Substitutions in a nanobody against a Shimia STAS domain

The target was a STAS domain-containing protein from Shimia, with this sequence, which may represent a single domain: MNTENTSPQPDCIALPQQLDFAHCSELRLAIEASRGQPLALDAHHVEFLGGAGAELLLATRAEWDARGLAFELKQPSDEFLKGMERLGLPHDCLVERGNA

The starting nanobody, numbered straight along the chain and not by an antibody scheme, was: QVQLQESGGGLVQAGGSLRLSCAASAATLSNYIVGWYRQAPGKERAAAAAATPDGRTVAADSVKGRFTISRDNAKNTVYLQMNSLKPEDTAVYYCAAIYNGPDSRWYWGQGTQVTVSS

The two are predicted to dock like this:
Amino acid sequence: MNTENTSPQPDCIALPQQLDFAHCSELRLAIEASRGQPLALDAHHVEFLGGAGAELLLATRAEWDARGLAFELKQPSDEFLKGMERLGLPHDCLVERGNA
Amino acid sequence: QVQLQESGGGLVQAGGSLRLSCAASAATLSNYIVGWYRQAPGKERAAAAAATPDGRTVAADSVKGRFTISRDNAKNTVYLQMNSLKPEDTAVYYCAAIYNGPDSRWYWGQGTQVTVSS
Repeated sequence: MNTENTSPQPDCIALPQQLDFAHCSELRLAIEASRGQPLALDAHHVEFLGGAGAELLLATRAEWDARGLAFELKQPSDEFLKGMERLGLPHDCLVERGNA
Repeated sequence: QVQLQESGGGLVQAGGSLRLSCAASAATLSNYIVGWYRQAPGKERAAAAAATPDGRTVAADSVKGRFTISRDNAKNTVYLQMNSLKPEDTAVYYCAAIYNGPDSRWYWGQGTQVTVSS
């Protein structure tokens, strides 16, 4: 039996452990392939968030928002959140408020 | 845990074609995002092409129009068709997969060498 009567499931992509300039190319193409679908990014493996990674994630959120598609960053690791603070970014730029 | 094995690399003259294969085992690729990546000598690994489980595909600008990713779910295999090869395409090519769902990780093959002679 199918479990859903709702919209298609979002694509869910795990973020790499290192979100620096060198690793963004791995992620960018997977995100591009998911264009046109709701997107979830799983941040629980992240050990480092750099400026290039943050820029990619913010641009991705802006693009999905502009297209009216759901975007969610899930399970941010402590290192992800510390990276946002080090970069001067409020958590709500990327991290969804808790579910109700 | 999915295991990936690339094949099909080799030496080819500029302007030629190759098809790389990535055979998966221990899991089916039907719900994975798959991709081909390459690392040229002295350079960082860079994306070449990716495909979603439902068949959407993309290619990096440097290979767009020349490289095409495809998958054959019956054979649990991903392909990279490389046409109009240039010496700049010389690299080790890696297959990668990530499960489209929670608690996933990136899985990588061991790489296959492609050498394009002038």

Every structure and outcome described here was a computed prediction, and none was measured in a laboratory.

1. Introducing R56S was predicted to lower binding to the target. In the starting design, Arg56 in the binder's CDR2 formed a salt bridge with target Asp11, hydrogen-bonded to the backbone of target Ala33 and lay against target Gln37. With serine there, the nanobody could not be placed on the target with confidence. Serine is short and uncharged, so it probably could neither span the distance nor replace the charge pair. The starting design remained the best so far.

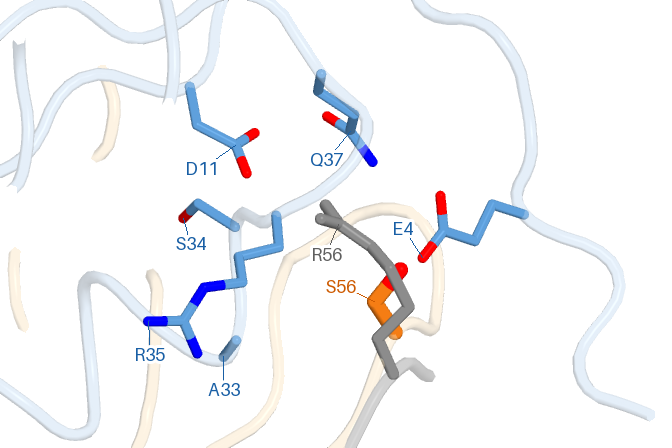
R56S near target Asp11, Ala33 and Gln37, with the old side chain in gray, the new one in orange and the target's residues in blue. Throughout, dashed lines are the polar contacts of just the one model drawn; only those that persist from model to model count as bonds in the text.

2. In the V58P variant, predicted recognition of the target was poorer. Val58, also in the binder's CDR2, had rested against Leu29, Glu32 and Ala33 on a target helix, and the proline variant gave no reliable model of the complex. Proline has no backbone NH and restricts the chain's geometry, so it may have distorted the stretch that presents this hydrophobic contact. Valine stayed.

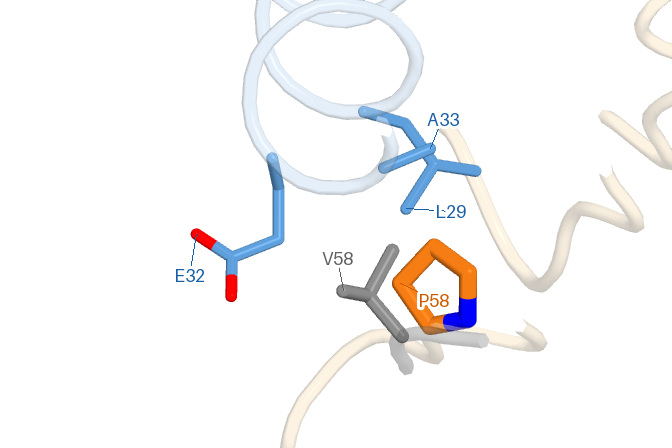
V58P beside target Leu29, Glu32 and Ala33.

3. According to the prediction, I33F made the binder worse at holding the target. Ile33 in the binder's CDR1 had packed against Ile13 on a target strand. Phenylalanine is hydrophobic too, but it left the binding arrangement uncertain. Its broad, rigid ring may have suited the site less well, although there were no trustworthy new contacts to confirm that. The substitution was dropped.

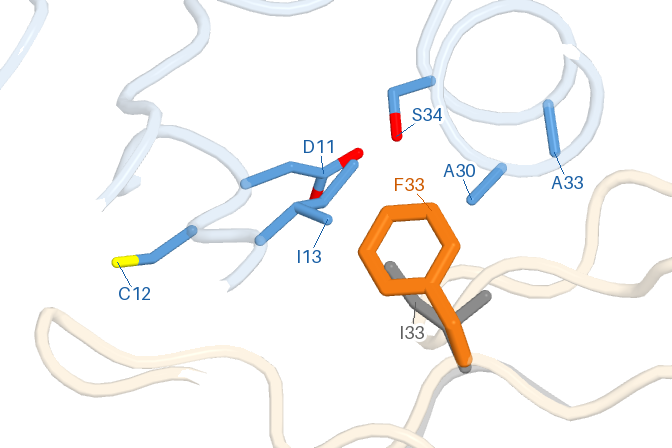
I33F laid onto the earlier design's pose, near target Asp11, Cys12 and Ile13.

4. When G101L was made in this binder, predicted binding to the target went down. Gly101 in the binder's CDR3 had formed a backbone-to-backbone hydrogen bond with target Cys12, and with leucine no dependable complex emerged. Where two main chains approach that closely, there may be little room for a large branched side chain. The starting design was again retained.

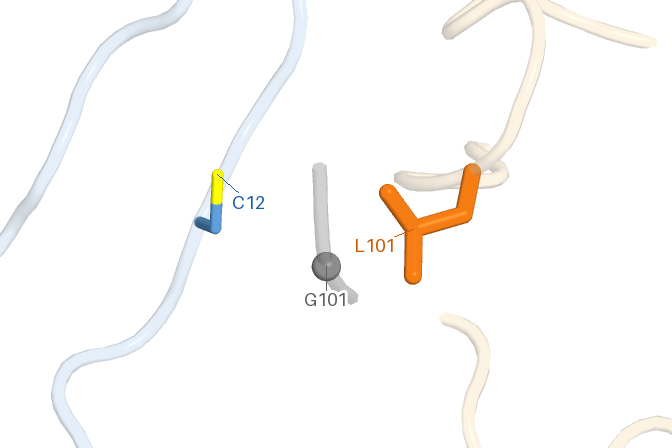
G101L laid onto the earlier design's pose, next to target Cys12.

5. S104G appeared to improve binding to the target in the model. Ser104 in the binder's CDR3 had made a hydrogen bond through its backbone to target His45, whereas the glycine only grazed target Ala14 and His45. The contacts therefore did not explain the gain. One possibility is that glycine, with its greater backbone freedom, let the loop settle more comfortably. This variant became the best design so far, and Gly104 was carried forward.

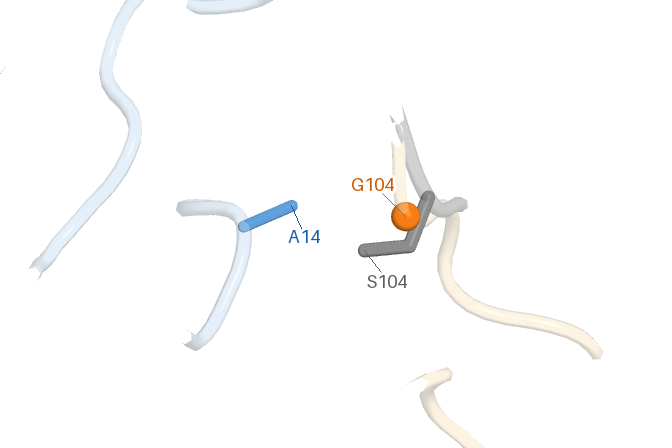
S104G beside target Ala14.

6. Introducing R56M into the S104G design was predicted to lower binding sharply. The binder lost the arginine that had paired with target Asp11 and touched target Ala33 and Gln37, and its position on the target became uncertain. Methionine offers much of arginine's length and flexibility but none of its charge. Taken with the serine result, this suggested that reach alone was insufficient and that the positively charged, hydrogen-bonding tip mattered. Arg56 was kept.

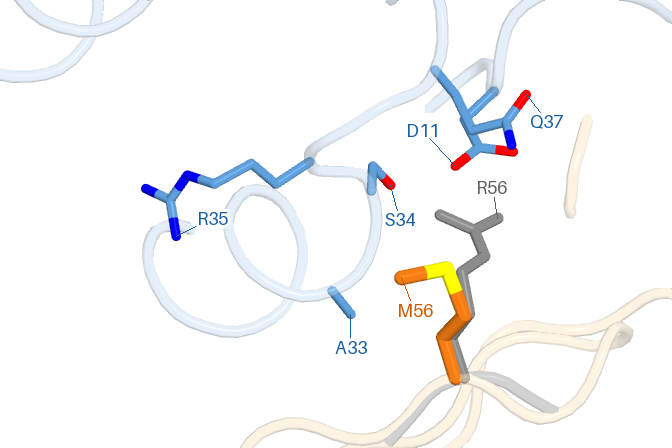
R56M laid onto the earlier design's pose, near target Asp11, Ala33 and Gln37.

7. In the G101A variant, predicted recognition of the target was much poorer than in the best design so far. Binder Gly101 had still been hydrogen-bonded to the backbone of target Cys12, and adding a single methyl group left no convincing model of the complex. Leucine's bulk was thus unlikely to be the whole of its problem. The position seemed either to lack room for any side chain or to need a backbone shape that glycine adopts most easily. The S104G design stood.

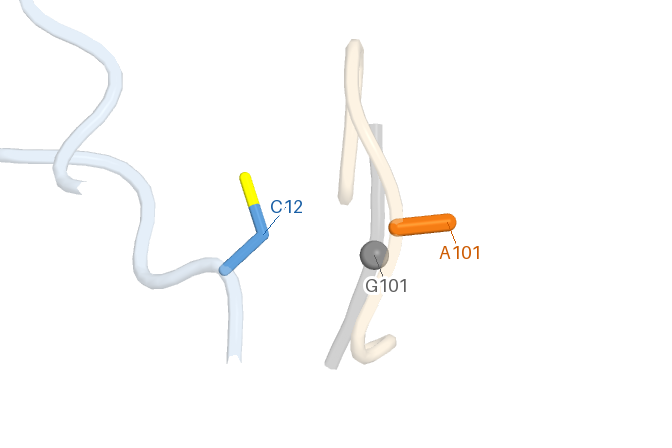
G101A next to target Cys12.

8. According to the prediction, I33H made the binder far better at holding the target. Where isoleucine had touched only target Ile13, histidine packed against both Asp11 and Ile13 and hydrogen-bonded to the backbone of Cys12 between them. Elsewhere, binder Asn100 lost its hydrogen bond to target Asp11, a loss that the design evidently tolerated. Histidine combines a flat ring with nitrogen atoms that can form hydrogen bonds, which plausibly suited a strand exposing both a hydrophobic side chain and polar backbone groups. I33H+S104G became the best design so far.

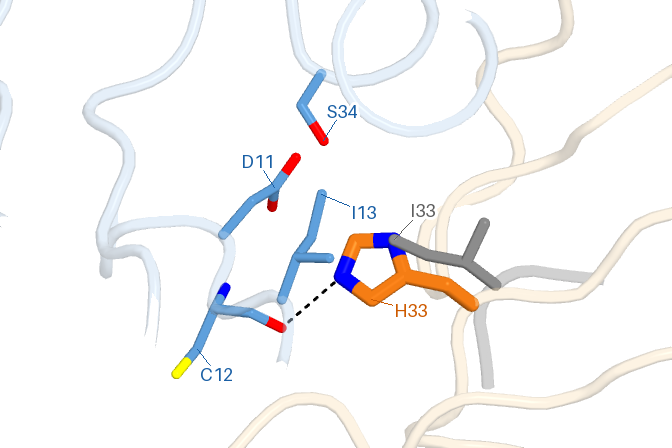
I33H beside target Asp11, Cys12 and Ile13.

9. When H33F was made in this improved binder, predicted binding went down steeply. Phenylalanine still packed against target Asp11 and Ile13, but it could not make histidine's hydrogen bond to the Cys12 backbone. Binder Gly101 regained its own backbone hydrogen bond to Cys12, which had been absent with histidine at position 33, yet this did not compensate. Phenylalanine had now fared worse than both isoleucine and histidine, so the advantage of histidine probably lay in its polar, somewhat smaller ring and not in aromatic packing alone. His33 stayed.

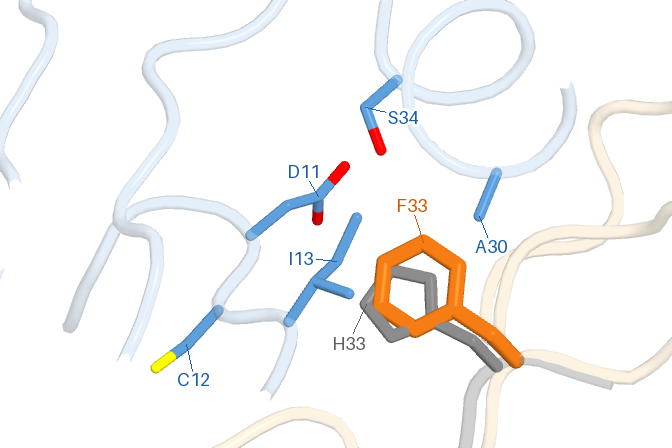
H33F beside target Asp11, Cys12 and Ile13.

10. V58I appeared to have essentially no effect on modelled binding. Isoleucine at this binder position lay against the same target residues as valine had, namely Leu29, Glu32 and Ala33. Both side chains are hydrophobic and branch near the backbone, and the helix surface seemed to accept the extra carbon without rewarding it. Unlike proline, isoleucine also preserves an ordinary backbone. With nothing gained, the best design so far kept Val58.

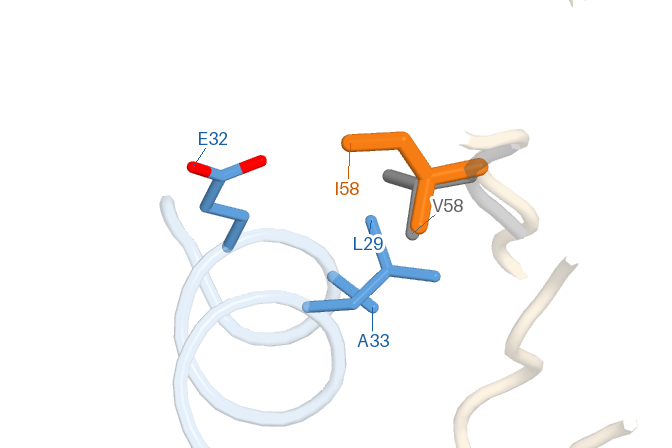
V58I beside target Leu29, Glu32 and Ala33.

11. Introducing P102N was predicted to leave binding to the target intact. Pro102 in the binder's CDR3 had only brushed target Cys12 and Asp42. Asparagine formed a hydrogen bond to target Lys74, and binder Arg105 gained one to target His45, but the two new bonds brought no clear benefit. Polar groups must give up water to pair with each other, and removing proline may also have loosened the loop, so gains and costs could have cancelled. The substitution was not carried forward.

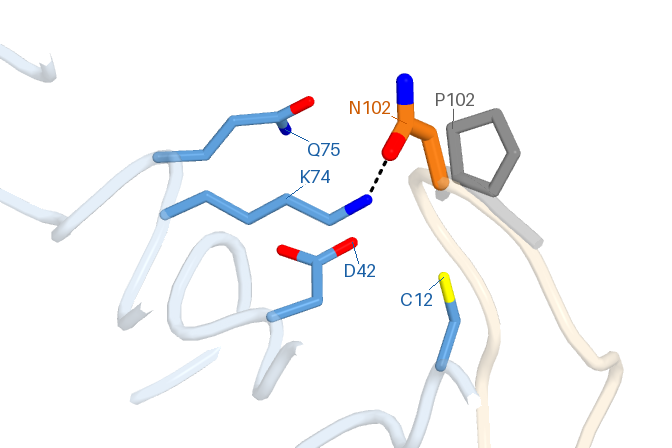
P102N near target Cys12, Asp42, Lys74 and Gln75.

12. In the R56Y variant, predicted recognition of the target was far poorer. In the best design so far, binder Arg56 formed its salt bridge with target Asp11 and packed against target Gln37, and with tyrosine the complex could no longer be modelled with confidence. Tyrosine can pack and donate a hydrogen bond, but it carries no positive charge. A small polar residue, a long hydrophobic one and an aromatic one had now each fallen short, which pointed to the salt bridge as the likely missing feature. Arginine remained.

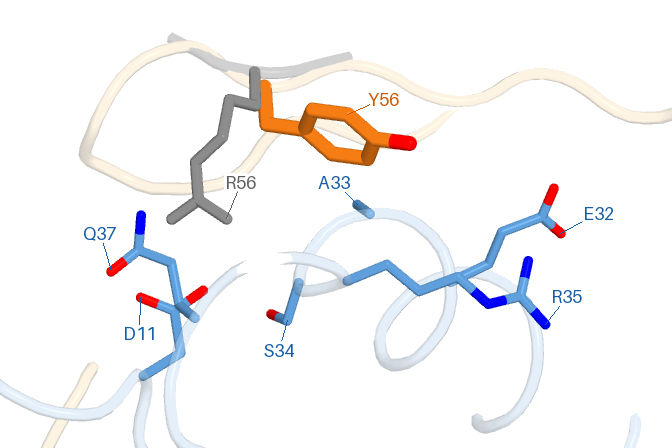
R56Y laid onto the earlier design's pose, near target Asp11, Ala33 and Gln37.

13. According to the prediction, G101S made the binder much worse at holding the target. In the design carrying His33, binder Gly101 made only glancing contact with target Cys12, yet serine still left the nanobody without a well-defined placement. Glycine's value was therefore unlikely to rest on its earlier hydrogen bond alone. As with leucine and alanine, tight space or an unusual backbone conformation was the more plausible explanation, and Gly101 was retained.

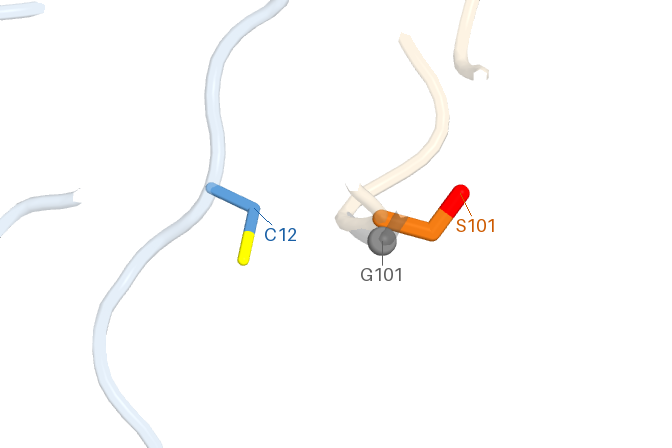
G101S next to target Cys12.

14. When N100K was made in this binder, predicted binding fell heavily. Asn100 in the binder's CDR3 had hydrogen-bonded to the backbone of target Cys12, and the lysine variant yielded no credible bound arrangement. A positive charge might have looked attractive so close to target Asp11. However, lysine is longer and more flexible than asparagine and probably could not reproduce the compact amide's fit against the strand. The best design so far was unchanged.

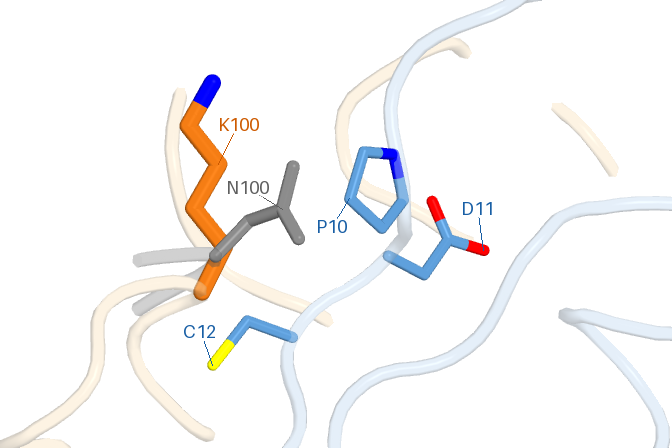
N100K near target Pro10, Asp11 and Cys12.

15. D103Y appeared to impair modelled binding severely. Asp103 in the binder's CDR3 had made a hydrogen bond through its backbone to target Asp42 and another hydrogen bond to target Gln75, while sitting close to the like charge of Asp42. Tyrosine removed that potential repulsion, but no reliable complex was obtained. Its large ring may have been hard to accommodate without displacing the loop. Asp103 was kept.

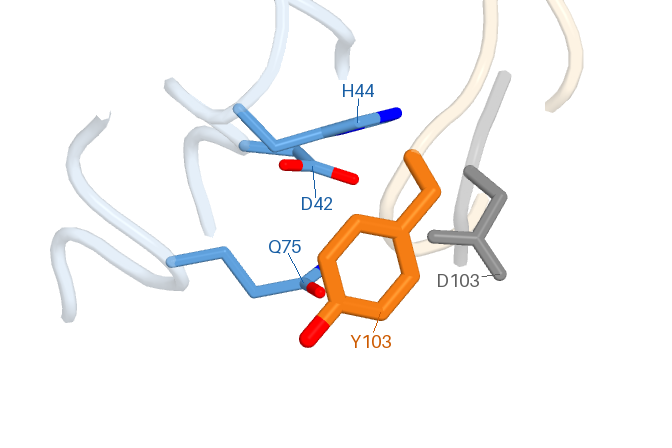
D103Y laid onto the earlier design's pose, near target Asp42, His44 and Gln75.

16. Introducing D103H was predicted to leave binding about where it was. Histidine preserved the binder's backbone hydrogen bond to target Asp42 and packed against target His44, while both the bond to target Gln75 and the pairing of like charges disappeared. These changes may have offset one another. The result also suggested that the position did not need a negative charge, so tyrosine's difficulty had more likely been its size or shape. The substitution was not adopted.

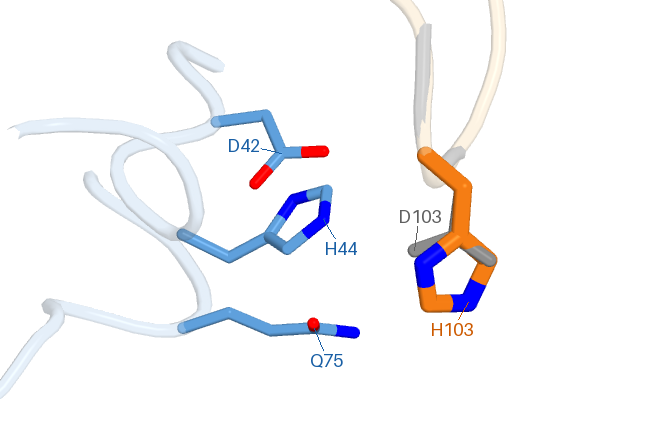
D103H near target Asp42, His44 and Gln75.

The best design overall was I33H+S104G, which was predicted to bind far better than the starting nanobody and had a confidently modelled interface. Its sequence was: QVQLQESGGGLVQAGGSLRLSCAASAATLSNYHVGWYRQAPGKERAAAAAATPDGRTVAADSVKGRFTISRDNAKNTVYLQMNSLKPEDTAVYYCAAIYNGPDGRWYWGQGTQVTVSS

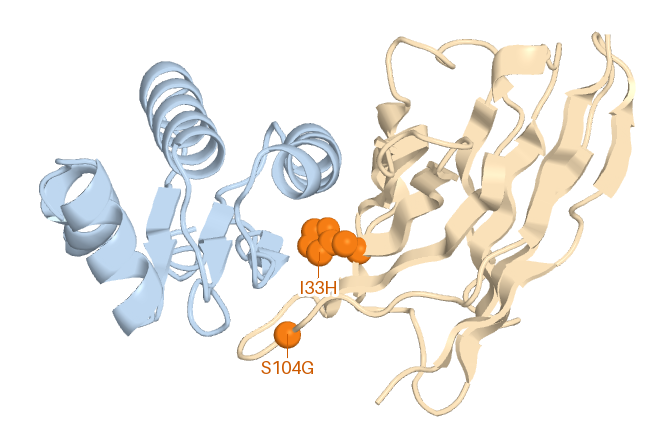
The whole final complex, with the target in pale blue, the binder in pale orange and the positions changed by I33H+S104G shown as orange spheres.

The predictions favored a binder that engaged both the target strand from Asp11 to Ala14 and the helix from Ala22 to Ala33. Along the strand, they favored histidine at binder position 33, able both to pack and to hydrogen-bond to the Cys12 backbone, asparagine at 100 to meet that same backbone, and arginine at 56 to pair with Asp11. Within CDR3, glycine was preferred at both 101 and 104. Position 102 accepted proline or asparagine, and position 103 accepted aspartate or histidine, both of which kept the backbone bond to target Asp42.

Against the helix, the predictions favored a branched hydrophobic residue, valine or isoleucine, at binder position 58. The rest of the modelled interface came from residues that were never varied, so their preferences remained unknown. Binder Ala47 and Ala50 met target Leu29, Thr52 met Ala33, and Glu44 met Ala22. Binder Tyr37, Arg45, Trp106 and Trp108 surrounded target Glu26, with Arg45 forming a salt bridge, and Trp106 also touched target Pro16 and Leu27 and hydrogen-bonded to the Ala14 backbone.

The substitutions to avoid, on these predictions, were uncharged replacements for binder Arg56, even a small side chain at 101, phenylalanine at 33, proline at 58, lysine at 100 and tyrosine at 103. Overall, the models favored a compact polar fit along the target's strand and a preserved charge pair with its Asp11 over added bulk or extra hydrogen bonds at the edge of the site.